Changes to a minibinder against iguanian APOBEC-1

The target was the C->U-editing enzyme APOBEC-1, isoform X1, from Iguania, possibly just one domain of it: MQGWKLEAEEFLSNFGPSEHPEVTYLLYEIQWGRSRRTWKNWCRNIHPEHAEIIFLEDEEVHDRPDIPCNITWFVPWTPCGACAYEIIAFLEERPNVNLEILAAQVYKPYDHRNRKGLRDLADEAQISIMEFSDYQYCWEKFVDHQGMNLRAGRGFSNQRRIDSRQLDSIINPF

The starting design was a 64-residue minibinder: RKLDLAENPNAAVFFVVGDPRARSADGKRVVPVLIVTLDEDTGRPVEATLEPYDEEDVEDYLER

The predicted pose of the binder on its target:
Amino acid sequence: MQGWKLEAEEFLSNFGPSEHPEVTYLLYEIQWGRSRRTWKNWCRNIHPEHAEIIFLEDEEVHDRPDIPCNITWFVPWTPCGACAYEIIAFLEERPNVNLEILAAQVYKPYDHRNRKGLRDLADEAQISIMEFSDYQYCWEKFVDHQGMNLRAGRGFSNQRRIDSRQLDSIINPF
Amino acid sequence: RKLDLAENPNAAVFFVVGDPRARSADGKRVVPVLIVTLDEDTGRPVEATLEPYDEEDVEDYLER
């Protein structure tokens, strides 16, 4: 039995409303080829590198170039502008990789670099704001919840609506 | 403790984390409630607190 799962408090501090915690987590799952198995784990930022970059540099996790590799990320914030271009470069070098990014909220949505990065990244990967069902999925699969359950209130619904609209405006600027 | 956010119009419940094992001193179930204060202009959370409340009071609040 492996104790790799996050504690409830760690998940809540990262994926709940907060002012940018020092430790940020990236939860991921990988599905190879036609396998019905998904491989689940997490990584975190290691100053000065963001969690996204830590994931990309861990070649043992994802470097099997002859096999389709479907990656799902669950992140507290959308990638910053600099990370967005690293992700684009990574995907361009690895046509076997498909990436979906589900974010709890939009990172600094008025910063021009972040907006341009996200817009360009959206051409290479699927990006969306987590629905509550995605939080419940993460709670069940990545968190040592010890039988505790997670429910959402009106504050969550409001925040999600705001972030979803912001992301849509960045990706589809018409 | 009664959950009443009328005193803070910019506060809202974000998450409730039910713990089947938790009880108050009088044996009632208690649940942690993550309460956020929202920015009046942007609607974004600016402050969050995690506090225990009686489950019955939380259920009443959530059903309003």

The site centred on an exposed target strand, N149 to A152, and the residues just beyond it. The binder's first strand, V13 to G18, paired with this stretch through backbone hydrogen bonds. Binder F15 sat among target L12, F132, Y135, L150, A152 and F156, binder V17 lay against target L12, W139 and M148, and binder F14 met target P17, G155, F156 and Q159. Binder L34, V36 and P45 also gathered around target P17. At the polar margins, binder R44 formed a salt bridge with target D163, binder E59 did the same with target R151, and binder Y61 hydrogen-bonded to target R154.

All the structures and outcomes here were computed, not measured. Each candidate was made from the current lead, the best design up to that point, and compared with it.

F14Y, in the binder's first strand, ranked worse than the starting design. The phenylalanine had rested against target P17, G155, F156 and Q159, and with tyrosine the model could not place the binder reliably. The added hydroxyl may have been awkward there, since it needs both room and a polar partner.

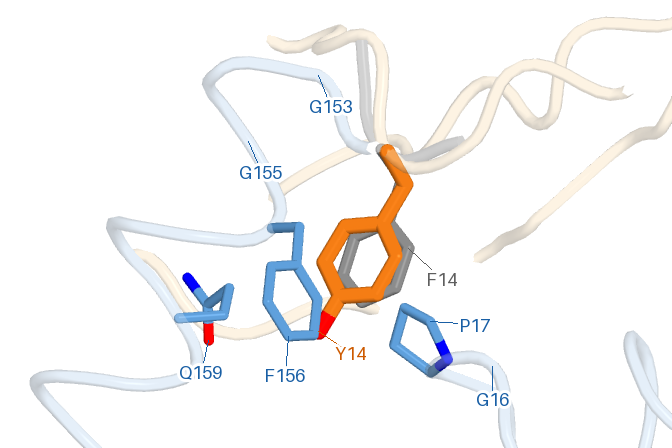
F14Y near target P17, G155, F156 and Q159, with the old side chain gray, the new one orange and target residues blue. In every panel, a dashed line is a polar contact in that particular model; the text follows the consensus of the predictions, so the two can differ.

E59D, in the binder's C-terminal loop, was predicted to be harmless but no improvement. Aspartate keeps the charge with one methylene less reach, and the salt bridge to target R151 gave way to a glancing contact with target R154. Other contacts shifted, with binder L50 reaching target L12, so the bridge was apparently either dispensable or compensated. The starting design remained the lead.

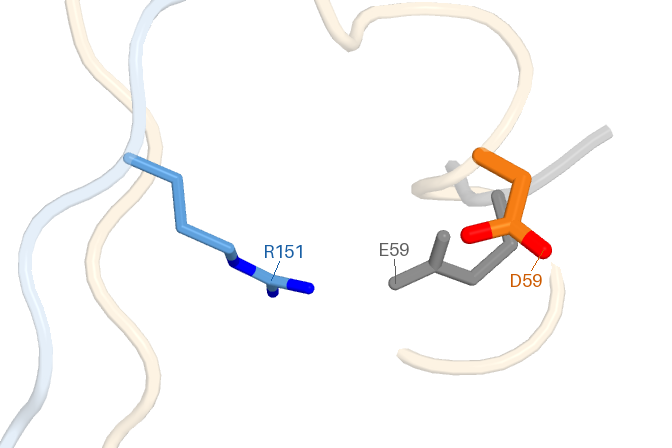
E59D on the binder, with target R151.

Y61F ranked about level with the lead and was not kept. Without the hydroxyl, this loop residue no longer held target R154 through its side chain and instead bonded to it backbone to backbone. The backbones of binder D60 and E63 also found target R154 and A152, respectively, suggesting that the tail had another way to lie along the target.

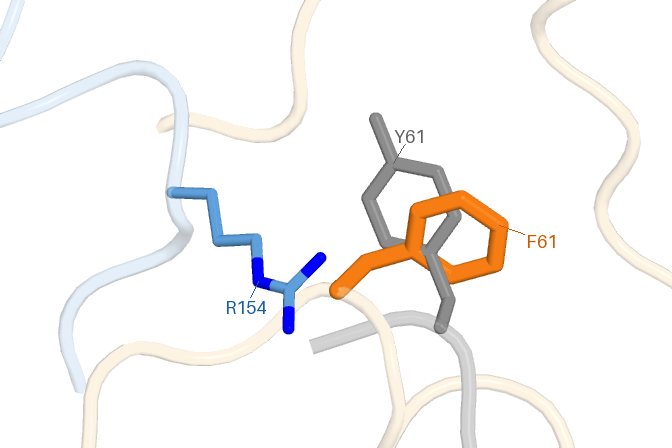
Y61F beside target R154, with the old binder laid onto the new pose.

The paired loop changes R44K/Y61S made no appreciable difference in silico and were set aside. Lysine lost the arginine's salt bridge to target D163 and hydrogen bond to target Q166, only grazing target Y110 and Q166. Serine, like phenylalanine before it, bonded to target R154 through its backbone. A new salt bridge from binder E55 to target R151 may have helped offset the losses.

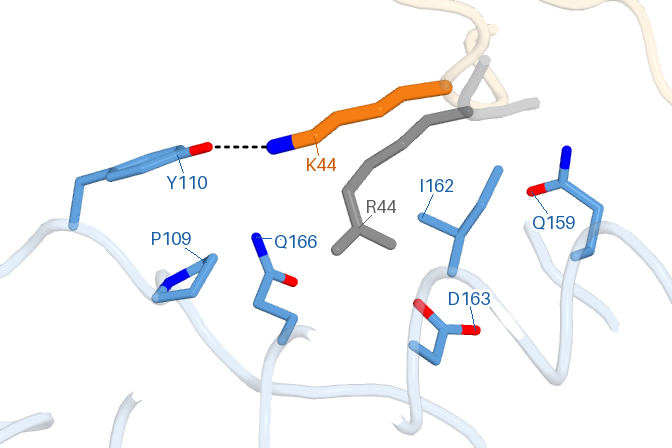
R44K, with target Y110, Q159, I162, D163 and Q166.

V46K, on the binder's third strand, left the ranking essentially unchanged. A lysine near target E19 might have formed a salt bridge, but it only brushed that residue, as the valine had. The starting design stayed in place.

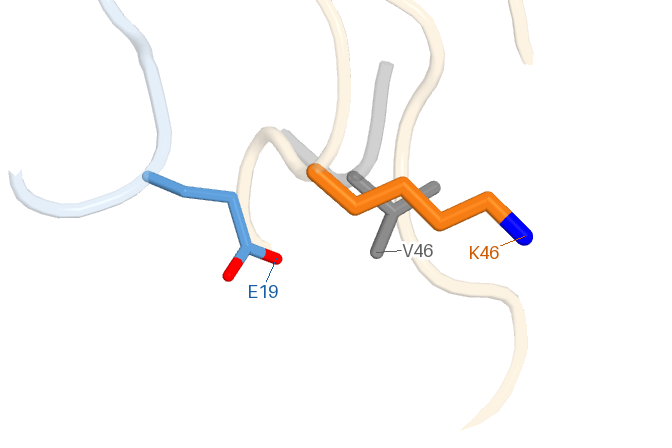
V46K on the binder, with target E19.

R64Q, at the binder's C terminus, was a large predicted gain and became the current lead. The arginine had only skimmed target R154, and the glutamine made no lasting contact. The backbones of binder G43 and D60 gained hydrogen bonds to target Q159 and R154, and binder L50 met target L12, while binder F15 lost target A152 and binder L34 lost target P17. All these shifts had appeared in neutral candidates, so they hardly explained the gain. Removing a positive charge near target R154 may have relieved repulsion.

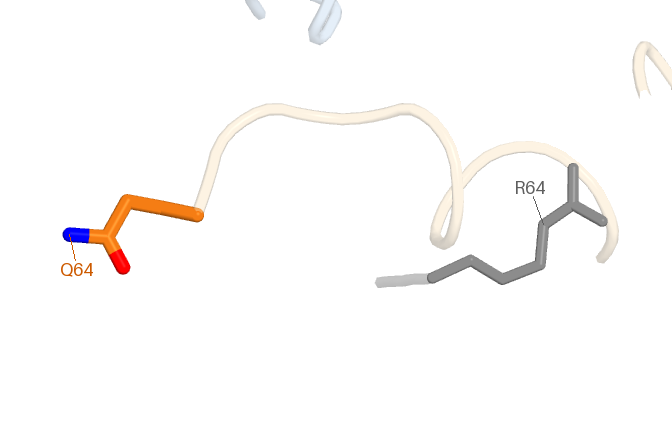
R64Q with the old binder laid onto the new pose and no target residue near enough to draw.

E59R made the binder far less likely to bind, by the model. In the current lead the glutamate was only lightly touching target R151, yet the arginine version had no dependable placement. Since aspartate had been tolerated, charge was the likely cause: this loop ran past target R151 and R154, which would repel another arginine.

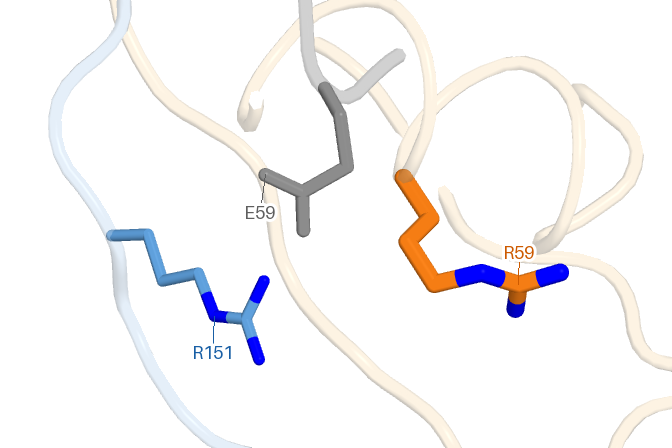
E59R on the binder, with target R151.

F14L underperformed the lead by a wide margin in silico. The ring had lain against target P17, F156 and Q159, and with leucine no convincing complex emerged. Hydrophobicity alone seemed insufficient, perhaps because a branched side chain cannot offer the flat face that an aromatic ring presents to a proline.

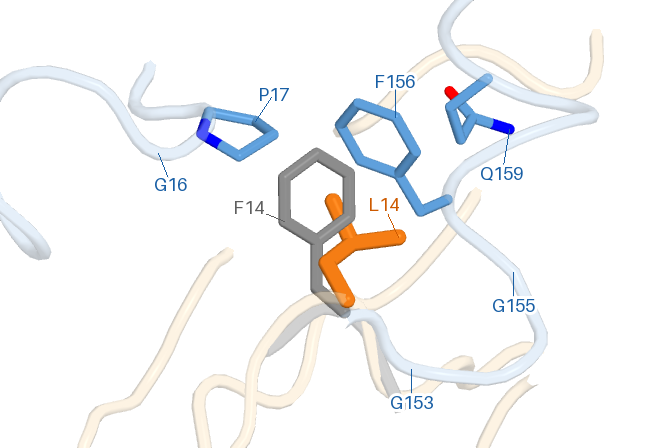
F14L among target G16, P17, F156 and Q159.

V46R ranked far worse. The valine's faint contact with target E19 disappeared, and the arginine found no stable partner. Binder G43, L50 and D60 lost the contacts that had arrived with R64Q, while binder F14 and L34 picked up target G16 and P17. The binder seemed to have shifted its seating, though the contacts did not show why arginine was costly when lysine had been tolerated in the starting design.

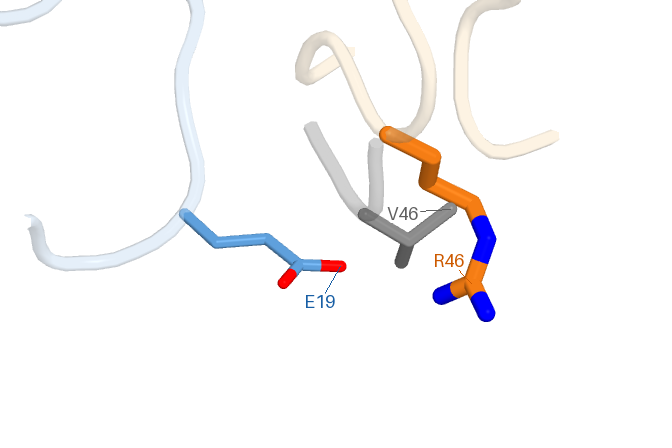
V46R on the binder, with target E19.

V16W, in the pairing strand, was predicted to be harmful. The tryptophan preserved the backbone bond to target R151 and added side-chain contact with it, as aromatic rings often do with arginine. However, binder D60 and Y61 lost their backbone bonds to target R154, and binder G43 lost its bond to target Q159. The bulky ring may have won a local contact by displacing the tail.

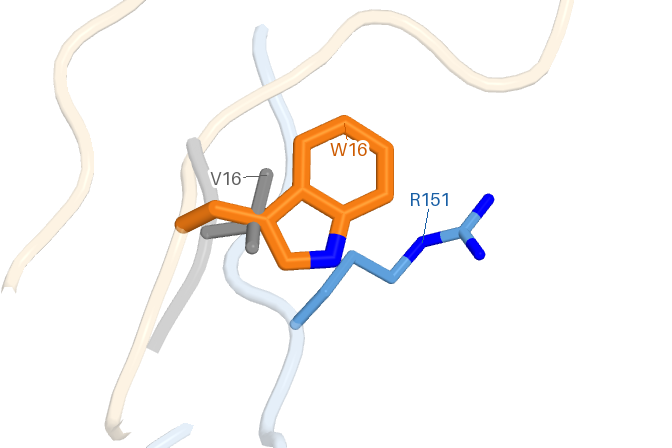
V16W on the binder, with target R151.

P45Y brought a large predicted loss. The binder's proline had nestled against target P17 and Q159, and the tyrosine candidate could not be positioned with confidence. Proline is compact and restricts the backbone, so the change may have both crowded the site and loosened the loop.

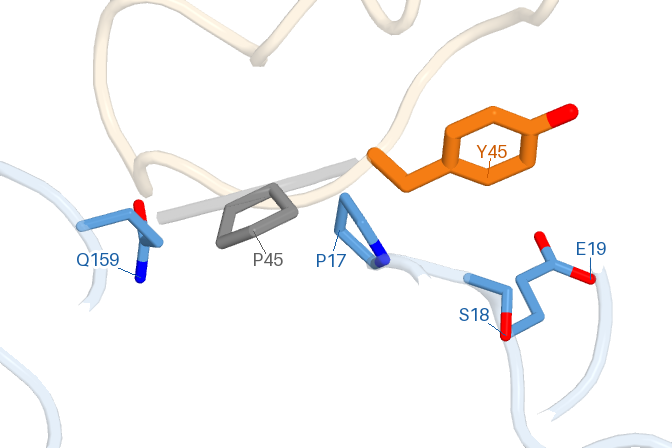
P45Y near target P17, S18, E19 and Q159.

G18E/V36A outperformed the lead in silico, and both changes were carried forward with R64Q. Binder E18 retained the glycine's backbone bond to target N149 and laid its side chain along target R151, forming a salt bridge. On the second strand, the smaller A36 still touched target P17, now joined by binder L34 and A48, although binder V17 lost target L12. The salt bridge was an attractive explanation, but neither change was tested alone, so a better fit around the proline could equally have contributed.

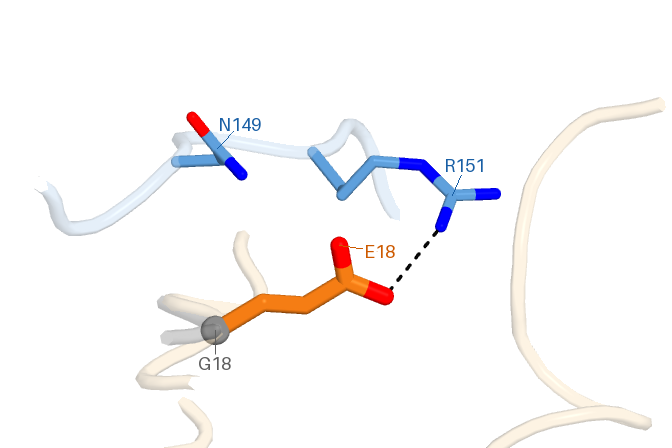
G18E, with target N149 and R151.

R44N/E63I ranked worse than this new lead. Binder R44 had hydrogen-bonded to target Q159, leaned on target I162 and bridged to target D163, and the shorter, neutral asparagine held none of them. Isoleucine at binder position 63 kept the backbone bond to target A152 but lost the glutamate's hydrogen bonds to target S157. Polar contacts went at both positions, so the cost could not be assigned to either.

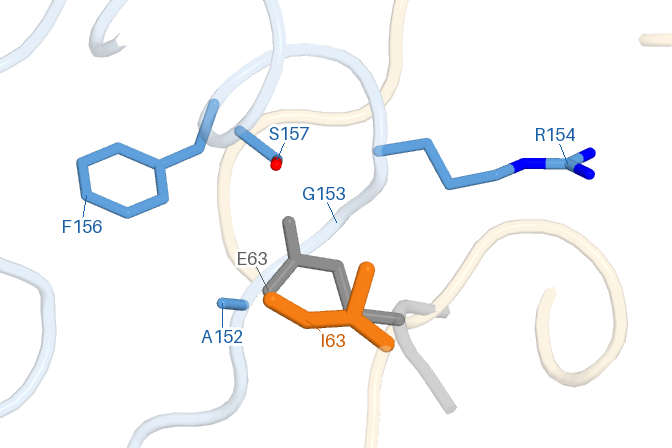
E63I near target A152, G153, R154 and S157.

V46A was predicted to be very harmful. Alanine, like valine, made only marginal contact with target E19, while binder V17 regained target L12 and binder L34 left target P17. These small differences did not account for the result. Alanine favors strands less than valine does and offers less bulk than valine or lysine, so an effect on the binder's own sheet was possible, but that would leave the arginine result unexplained.

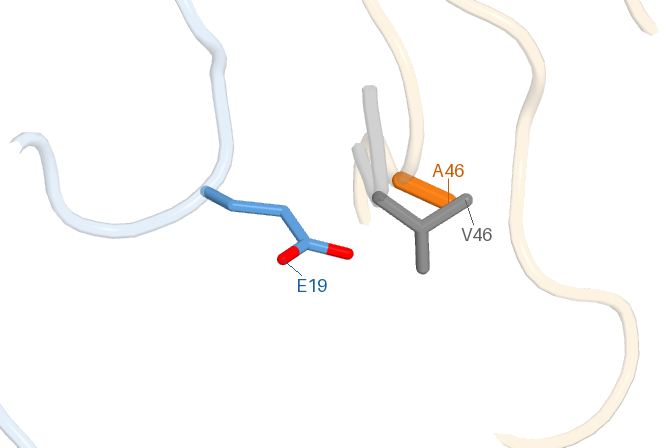
V46A on the binder, with target E19.

With A11V the binder was more likely to bind, by the model, and this candidate became the current lead. Neither residue was in steady contact with the target. Binder V17 regained target L12 and binder L34 left target P17, exactly as with V46A, so that exchange could hardly be the reason. The beta-branched valine may instead have steadied the first strand in the extended shape needed for pairing.

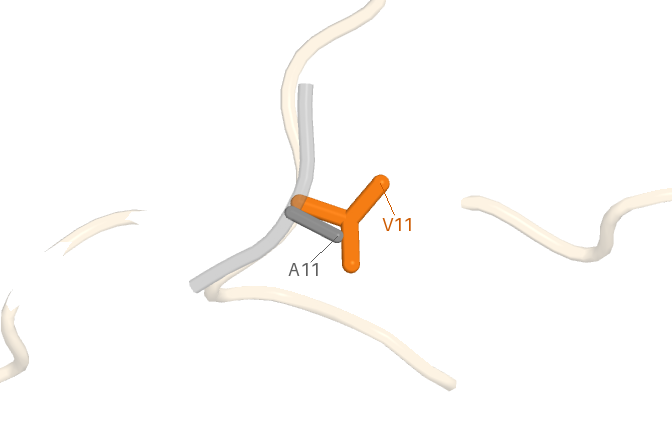
A11V on the binder, with no target residue close enough to draw.

F15T ranked far below the lead. The binder's phenylalanine had filled the hydrophobic pocket formed by target L12, F132, Y135, L150 and F156, and with threonine the model found no trustworthy arrangement of the pair. Threonine suits a strand, but it is small and partly polar, and presumably left the pocket unfilled.

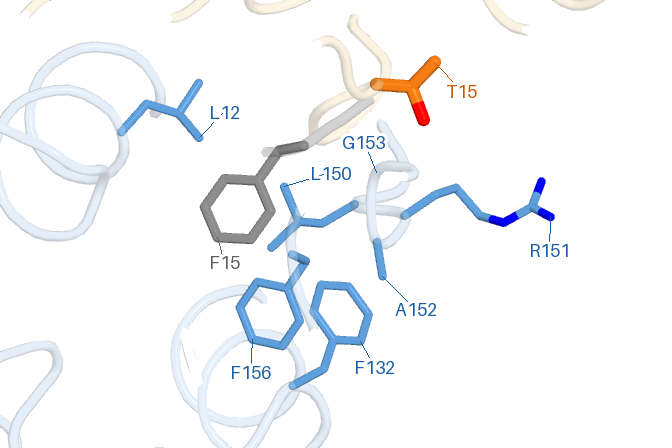
F15T laid onto the earlier design's pose, among target L12, F132, L150 and F156.

L34M, on the second strand, was neutral in silico and was not adopted. Leucine had sat just within reach of target L12, G16 and P17, and the longer, more flexible methionine settled against target L12 and P17. Closer contact at this spot did not translate into a better ranking.

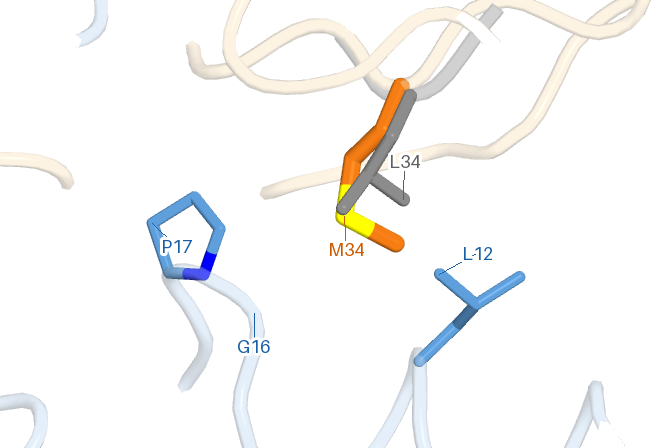
L34M, with target L12, G16 and P17.

E63H produced a large predicted loss. The glutamate had paired with the backbone of target A152 and hydrogen-bonded to both the backbone and side chain of target S157, whereas histidine kept no stable hold on the target. Binder V17 and A36 also lost target L12 and P17, and a restored salt bridge from binder E59 to target R151 did not compensate. Consistent with the isoleucine candidate, the carboxylate appeared to help fasten the tail to the start of the target helix.

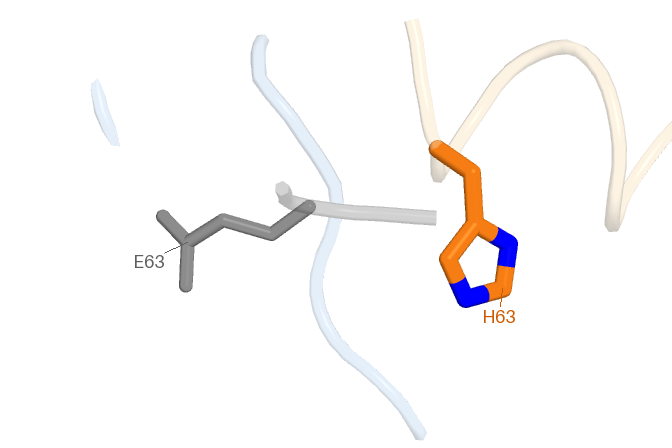
E63H with the old binder laid onto the new pose and no target residue near enough to draw.

F14Y, now made on the current lead, underperformed in silico again. This time the complex could be placed: tyrosine kept the contacts with target P17, F156 and Q159 and the backbone bond to target G153, and added target G155. Only the contact between binder V17 and target L12 was lost. The hydroxyl may have nudged the strand out of its best seating, though the contacts gave little direct evidence.

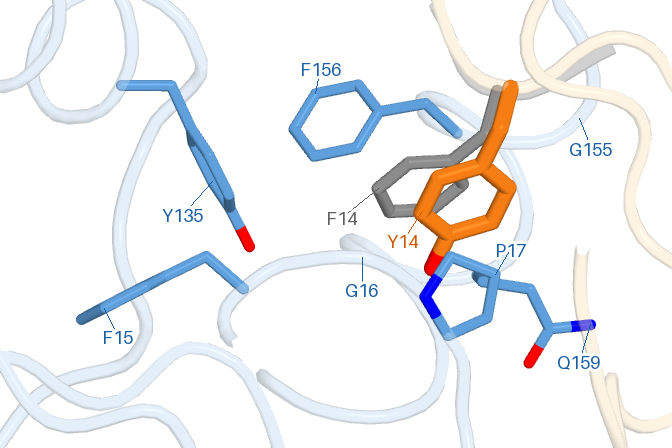
F14Y among target P17, Y135, G155, F156 and Q159.

The best design overall carried A11V/G18E/V36A/R64Q, ranked far better than the start and had a confidently predicted interface: RKLDLAENPNVAVFFVVEDPRARSADGKRVVPVLIATLDEDTGRPVEATLEPYDEEDVEDYLEQ

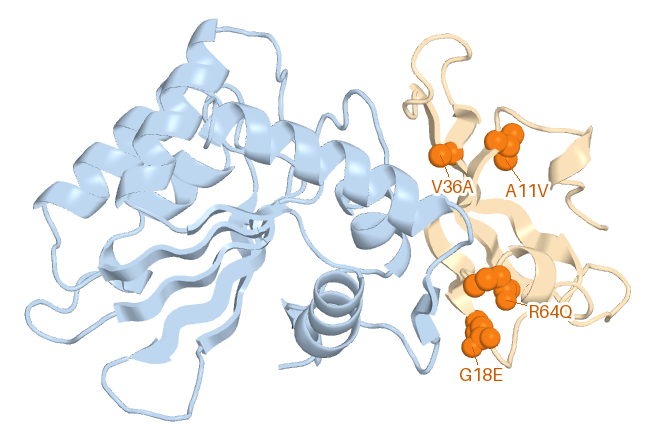
The whole final complex, with the target pale blue, the binder pale orange and the side chains that differ from the start as orange spheres.

Against this target, the predictions favored a binder strand paired with the backbone from target N149 to G155 and bearing well-fitted hydrophobic side chains. Binder position 15 called for a large hydrophobic group, here phenylalanine, in the pocket around target L12, F132 and F156. Position 14 preferred phenylalanine to both tyrosine and leucine, and binder V17 covered target W139 and M148. Around target P17, the favored design kept binder P45 alongside the small A36 and A48. Valine was also favored at binder position 11 and was best left in place at 46, despite little or no target contact.

At the margins, the predictions favored an acidic binder surface facing target R151 and R154, with binder E63 bonded to target S157 and binder E18 bridged to target R151, though the latter's benefit was seen only together with V36A. Binder R44 complemented target D163 but was never shown to be essential. The things to avoid were arginine at binder positions 46, 59 and 64, alanine at 46, bulky rings at 16 and 45, a small polar residue at 15, and loss of the carboxylate at 63.